Target, the cell shape determination protein CcmA from Arenimonas: MLGSKKNKLSANGTDRIETLIGPQVVIRGDLQFSGGLYIEGKVYGKVIAGEGADSLLTLAPGGLIEGAIQAPKAVISGQLLGDLHSSERVELTETARIQGNVHYRLLEITAGAAVSGQLIHDQAV

Starting binder, an 80-residue minibinder: MEVKFSVDKDASEDDIKEYKFEFDGHKFLALVRAVLNSDGEKSILARLDPDSDGYAFNGTASPSKEKDGKLVATLSLSKN

The site centres on the target's stretches Leu107–Gly112 and Gly117–His121, with Glu94 nearby. The binder's fourth and fifth strands pair with these stretches through backbone hydrogen bonds. Every structure and outcome here is a model's prediction, untested by experiment.

## Design 1

Would A46E/L48H hurt the binder's grip on the target? Yes, predicted binding is far weaker. In the starting binder, Ala46 and Leu48 make fourth-strand backbone bonds to the target's Ile109 and Leu107. The variant cannot be placed reliably. Polar side chains may suit this greasy stretch poorly, though neither mutation is tested alone.

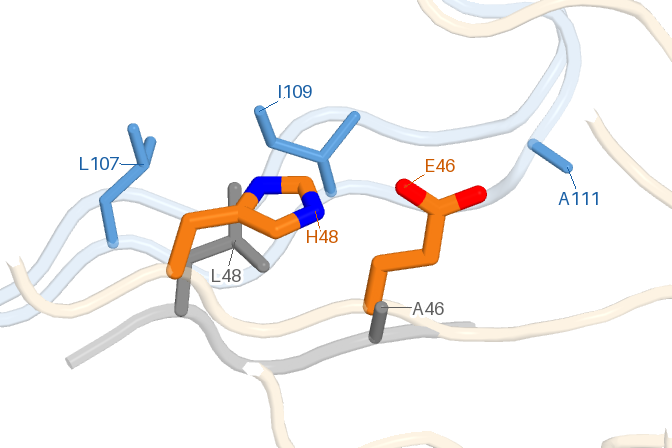
A46E/L48H near target Leu107, Ile109 and Ala111, with old side chains gray, new ones orange and target residues blue. Dashes in these pictures mark polar contacts in a single prediction; the text goes by what most predictions agree on, which may be fewer bonds.

## Design 2

Before P50V goes on the order sheet, does it hurt binding? No, it is predicted to help. Like the proline it replaces, Val50 rests against the target's His121. The binder's Arg47 gains a salt bridge to target Glu108, while also nearing the like-charged Arg89. Valine favors strands and may settle the end of this one. P50V becomes the running best.

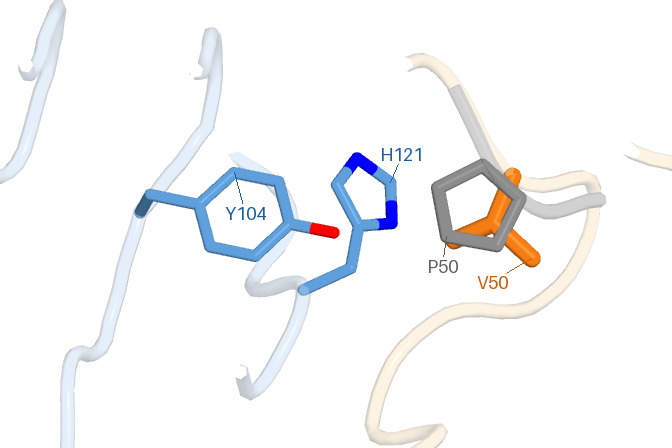
P50V near target Tyr104 and His121.

## Design 3

Does F57Y/P63K bind more tightly than the running best? Yes, it is predicted to. Tyr57 keeps phenylalanine's backbone bond and packing with the target's Leu119, and adds a hydrogen bond and packing with Tyr104. In a loop, Lys63 only brushes target Gly112, where proline rested. The new hydroxyl is a plausible explanation, but the mutations arrive together. Both are carried forward.

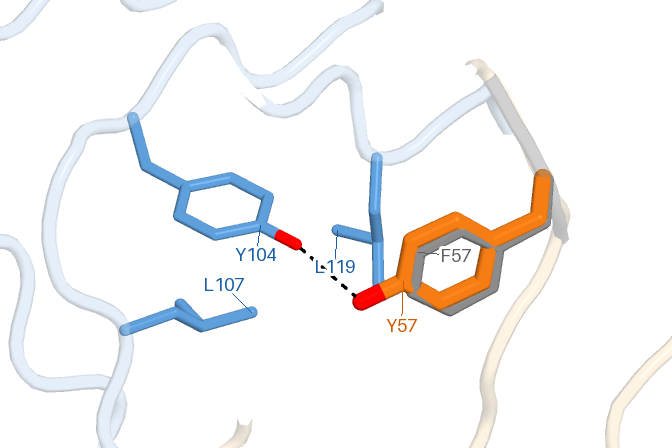
F57Y near target Tyr104, Leu107 and Leu119.

## Design 4

How would you describe the predicted impact of N37S/A61F on binding? Negligible, most likely. Ser37 lies against the target's Glu94, as asparagine did. Phe61 keeps the fifth strand's backbone bond to target Gly112 and adds contact with Ile109, Thr110 and Ala111. The extra contact brings no net gain, so the running best stays.

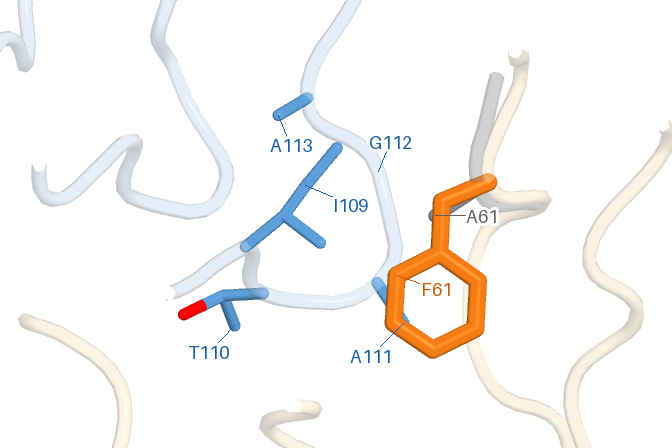
A61F beside target Ile109 through Ala113.

## Design 5

Would S38Q/Y57H loosen the binder's hold? Yes, greatly, by prediction. Gln38 retains serine's bonds to the target's Glu94 and adds one to Thr95. His57 still hydrogen-bonds to target Tyr104 but no longer packs against it, and the neighbouring Asn58 loses its bond to target Gly117. The smaller ring may support this strand less well, although S38Q could also contribute.

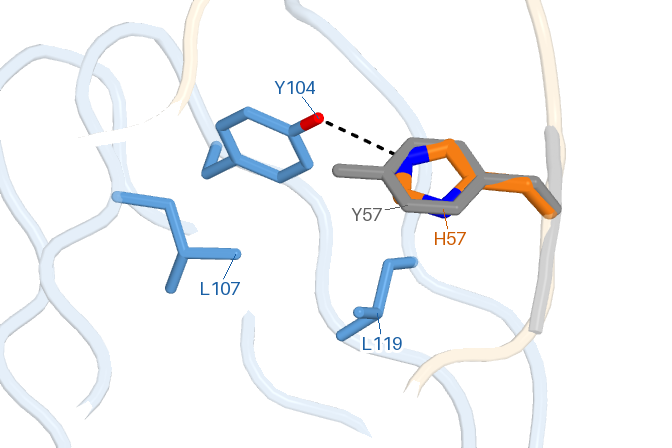
Y57H near target Tyr104, Leu107 and Leu119.

## Design 6

Before ordering A61F alone, should we expect it to hurt? Yes, predicted binding suffers badly. Ala61 bonds to the target's Gly112 backbone, but with phenylalanine there, no dependable complex emerges. The same ring was accommodated alongside N37S, so its effect seems to depend on the rest of the binder.

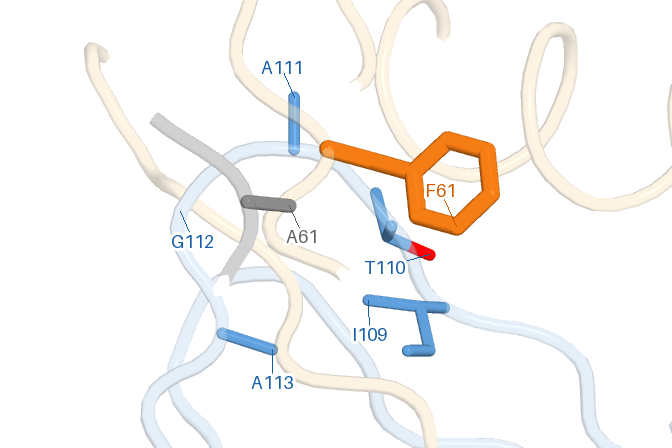
A61F laid onto the earlier design's pose, beside target Ile109 through Ala113.

## Design 7

Is S38D/A56Q a tighter binder than the running best? No, modelled binding is much weaker. Asp38 loses serine's bonds to the target's Glu94, and the binder's Asp39 now sits near that same acid, suggesting repulsion. Gln56 touches target Gln118 and Ile120 as alanine did, though it may share the blame.

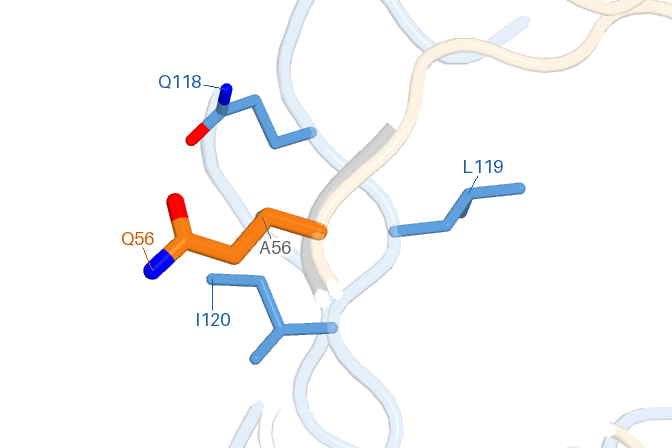
A56Q near target Gln118, Leu119 and Ile120.

## Design 8

What effect is expected from N37S alone? A negative one, most likely. Ser37 still meets the target's Glu94. Farther off, the binder gains packing with Ile109, but its Asn58 and Ser62 lose their bonds to target Gly117 and Gly112. The shorter side chain may let the binder shift.

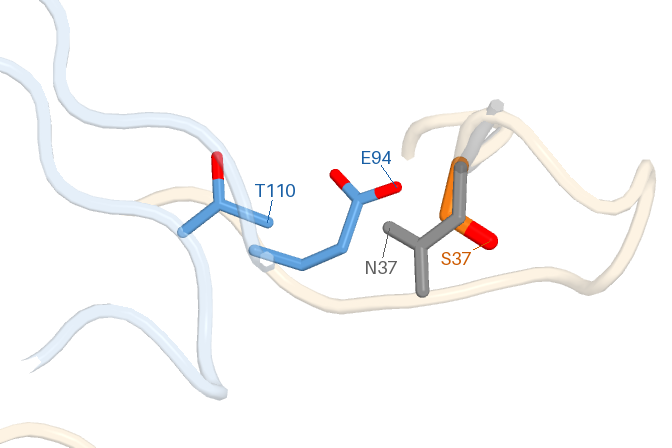
N37S near target Glu94 and Thr110.

## Design 9

Would S38T/T60H hurt the binder's grip? Yes, it is predicted to weaken binding. Thr38 preserves serine's bonds to the target's Glu94. On the fifth strand, Thr60 grazed target Ala113 and Val115, while His60 grazes only Ala113. The binder's Asn58 again lets go of Gly117, but the contacts do not show which mutation is responsible.

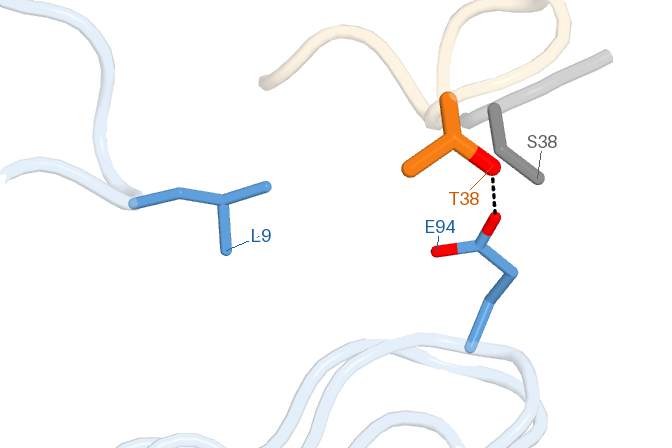
S38T near target Leu9 and Glu94.

## Design 10

If N37S/V50P goes on the order sheet, will binding suffer? Yes, according to the prediction. The restored Pro50 touches the target's His121 as valine does, Ser37 keeps only faint contact with Glu94, and the binder's Ser62 loses its bond to Gly112. This fits the earlier results for each position.

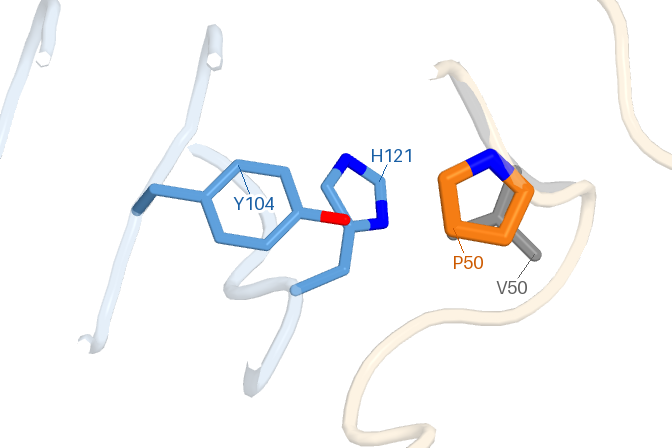
V50P near target Tyr104 and His121.

## Design 11

Does A56I/S64E/A73E bind more tightly than the running best? No, predicted binding is far weaker. Ala56 nestles against the target's Gln118 and Ile120, while Ser64 and Ala73 skim Ala111. The variant has no trustworthy placement, so crowding at position 56 and unwelcome charge near Ala111 remain guesses.

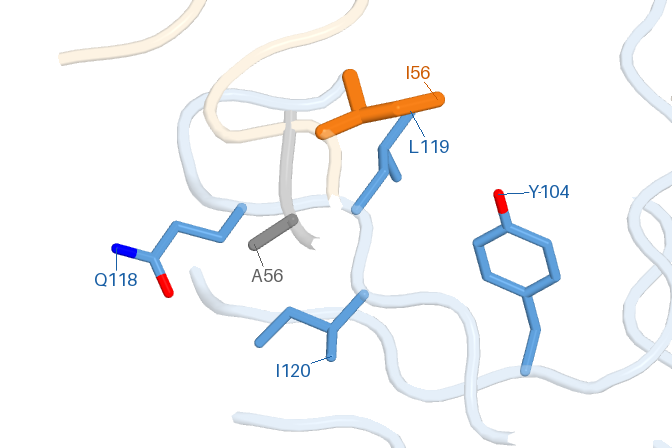
A56I near target Tyr104, Gln118, Leu119 and Ile120.

## Design 12

How would you describe the computed impact of L36E? Negative, most likely. Leu36, on the binder's third strand, has no lasting target contact, whereas Glu36 forms a salt bridge with the target's Lys5. That gain leaves the decline unexplained.

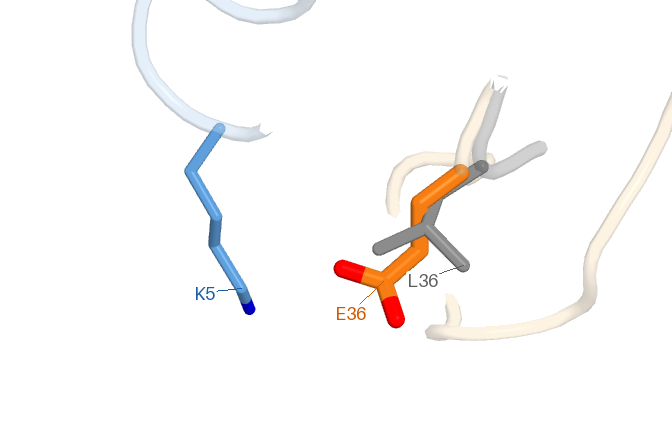
L36E near target Lys5.

## Design 13

Would S52P/S62R weaken the binder's hold? Yes, it is expected to. Both loop residues give up backbone bonds, position 52 to the target's His121 and position 62 to Gly112. Proline has no amide hydrogen to donate, which may explain the first loss. Val50 picks up a bond to His121, but the binder's bonds to Gln123 and Gly117 also disappear.

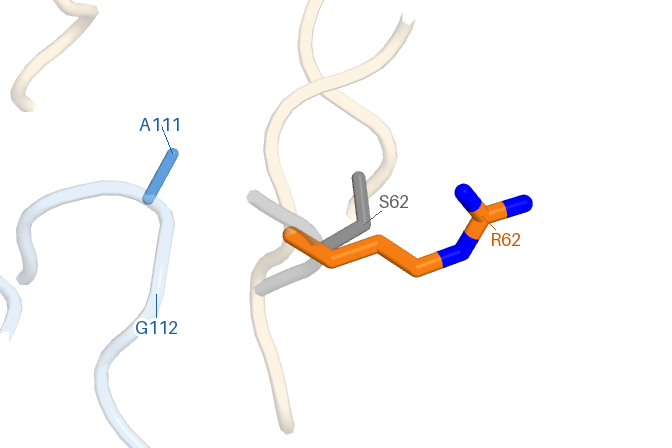
S62R near target Ala111 and Gly112.

## Design 14

Before we order L48I/Y55A, does it hurt binding? Yes, severely, in the model. Both positions keep their backbone bonds, to the target's Leu107 and His121 respectively, and Ile48 adds packing with Leu107. Yet the binder's Asp53 and Asn58 lose their bonds to Gln123 and Gly117. Removing the tyrosine ring may unsettle the fifth strand, though the mutations cannot be separated.

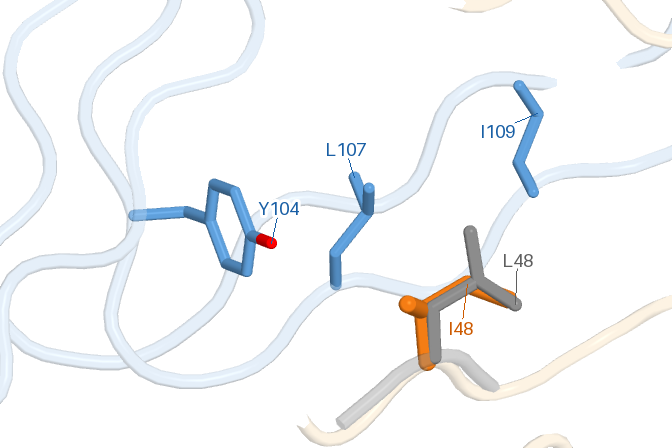
L48I near target Tyr104, Leu107 and Ile109.

## Design 15

Does I44T hold the target more tightly than the running best? No, predicted binding is much weaker. Thr44 keeps the fourth strand's backbone bond to the target's Ala111, but binder contacts with Leu106, Gly117 and Gly112 vanish elsewhere. Isoleucine's hydrophobic bulk probably helps keep the binding strands in position.

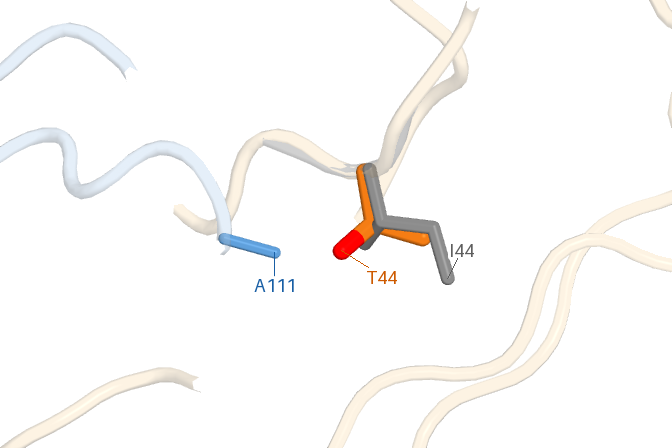
I44T near target Ala111.

## Design 16

What impact is predicted for R47M/A61H/A73F? A strongly negative one, most likely. Arg47 hydrogen-bonds to the target's Asn7 and leans on Leu106 and Glu108, and methionine lacks its polar tip. His61 and Phe73 add bulk where alanines sat near target Gly112 and Ala111. No credible complex results, so the cause is unresolved.

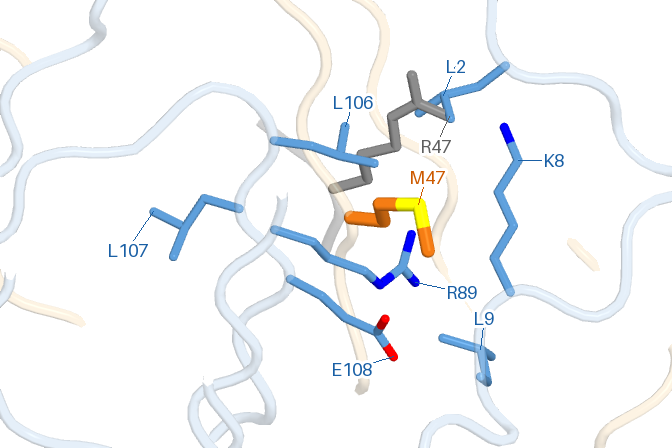
R47M near target Lys8, Arg89, Leu106 and Glu108.

## Design 17

Would L36E/A61F/S64V hurt the binder's grip? No, it is predicted to improve it. Phe61 keeps alanine's bond to the target's Gly112 and spreads across Ile109, Thr110 and Ala111. Glu36, like leucine, makes no lasting contact, and Val64 skims Ala111 as serine did. The binder's Asp53 loses its bond to Gln123.

L36E and A61F each did harm alone, so the benefit appears to depend on the combination, and S64V is never tested singly. All three join the running best.

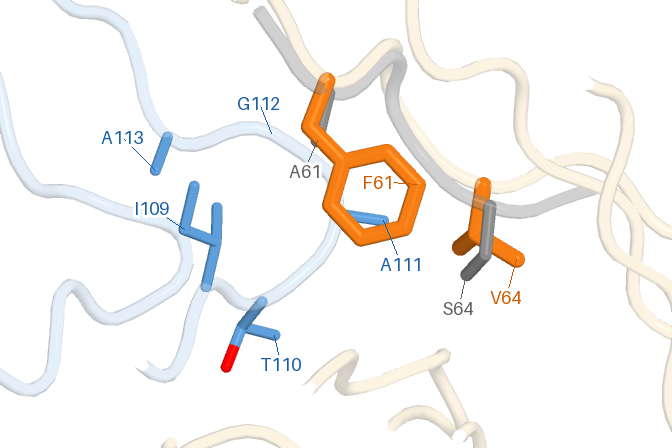
A61F/S64V beside target Ile109 through Ala113.

## Design 18

Before V64P goes on the order sheet, does it hurt binding? No, it is predicted to be essentially neutral. Pro64 sits more snugly against the target's Ala111 than valine, and the binder's Asp53 regains its bond to Gln123. Neither brings a clear advantage, so Val64 stays.

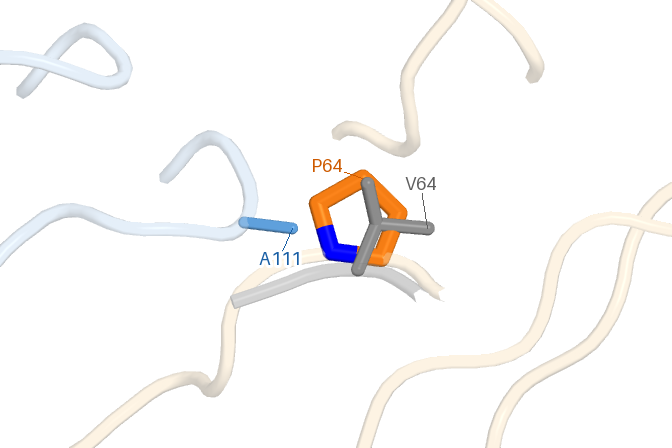
V64P near target Ala111.

## What the target asks of a binder

The best overall is design 17, which carries L36E/P50V/F57Y/A61F/P63K/S64V and is predicted to bind far better than the start, with a confidently modelled interface.

Final binder: MEVKFSVDKDASEDDIKEYKFEFDGHKFLALVRAVENSDGEKSILARLDVDSDGYAYNGTFSKVKEKDGKLVATLSLSKN

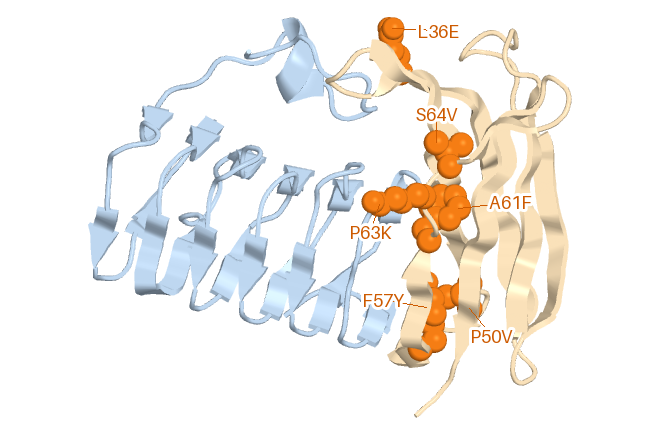
The final complex, with the target pale blue, the binder pale orange and side chains that differ from the start as orange spheres.

The predictions favor backbone pairing along both target stretches. Binder positions 44, 46 and 48 pair with Ala111, Ile109 and Leu107, while 54, 55 and 57 pair with His121 and Leu119. The bonds from Asn58 to Gly117 and from Ser62 to Gly112 seem worth protecting, since weaker designs often lose them.

Among side chains, the clearest preferences are hydrophobic isoleucine at 44, valine over proline at 50, and asparagine over serine at 37. Designs with several mutations also point to tyrosine at 57 against the target's Tyr104, arginine at 47 beside Glu108, neutral serine at 38 beside Glu94, a small residue at 56 and an aromatic one at 55. Phenylalanine at 61 is favored only together with Glu36 and Val64.

The predictions discourage polar replacements at 44, and more tentatively at 46 and 48, along with an acid facing Glu94 and proline at 52. An added salt bridge or patch of packing does not by itself promise tighter predicted binding.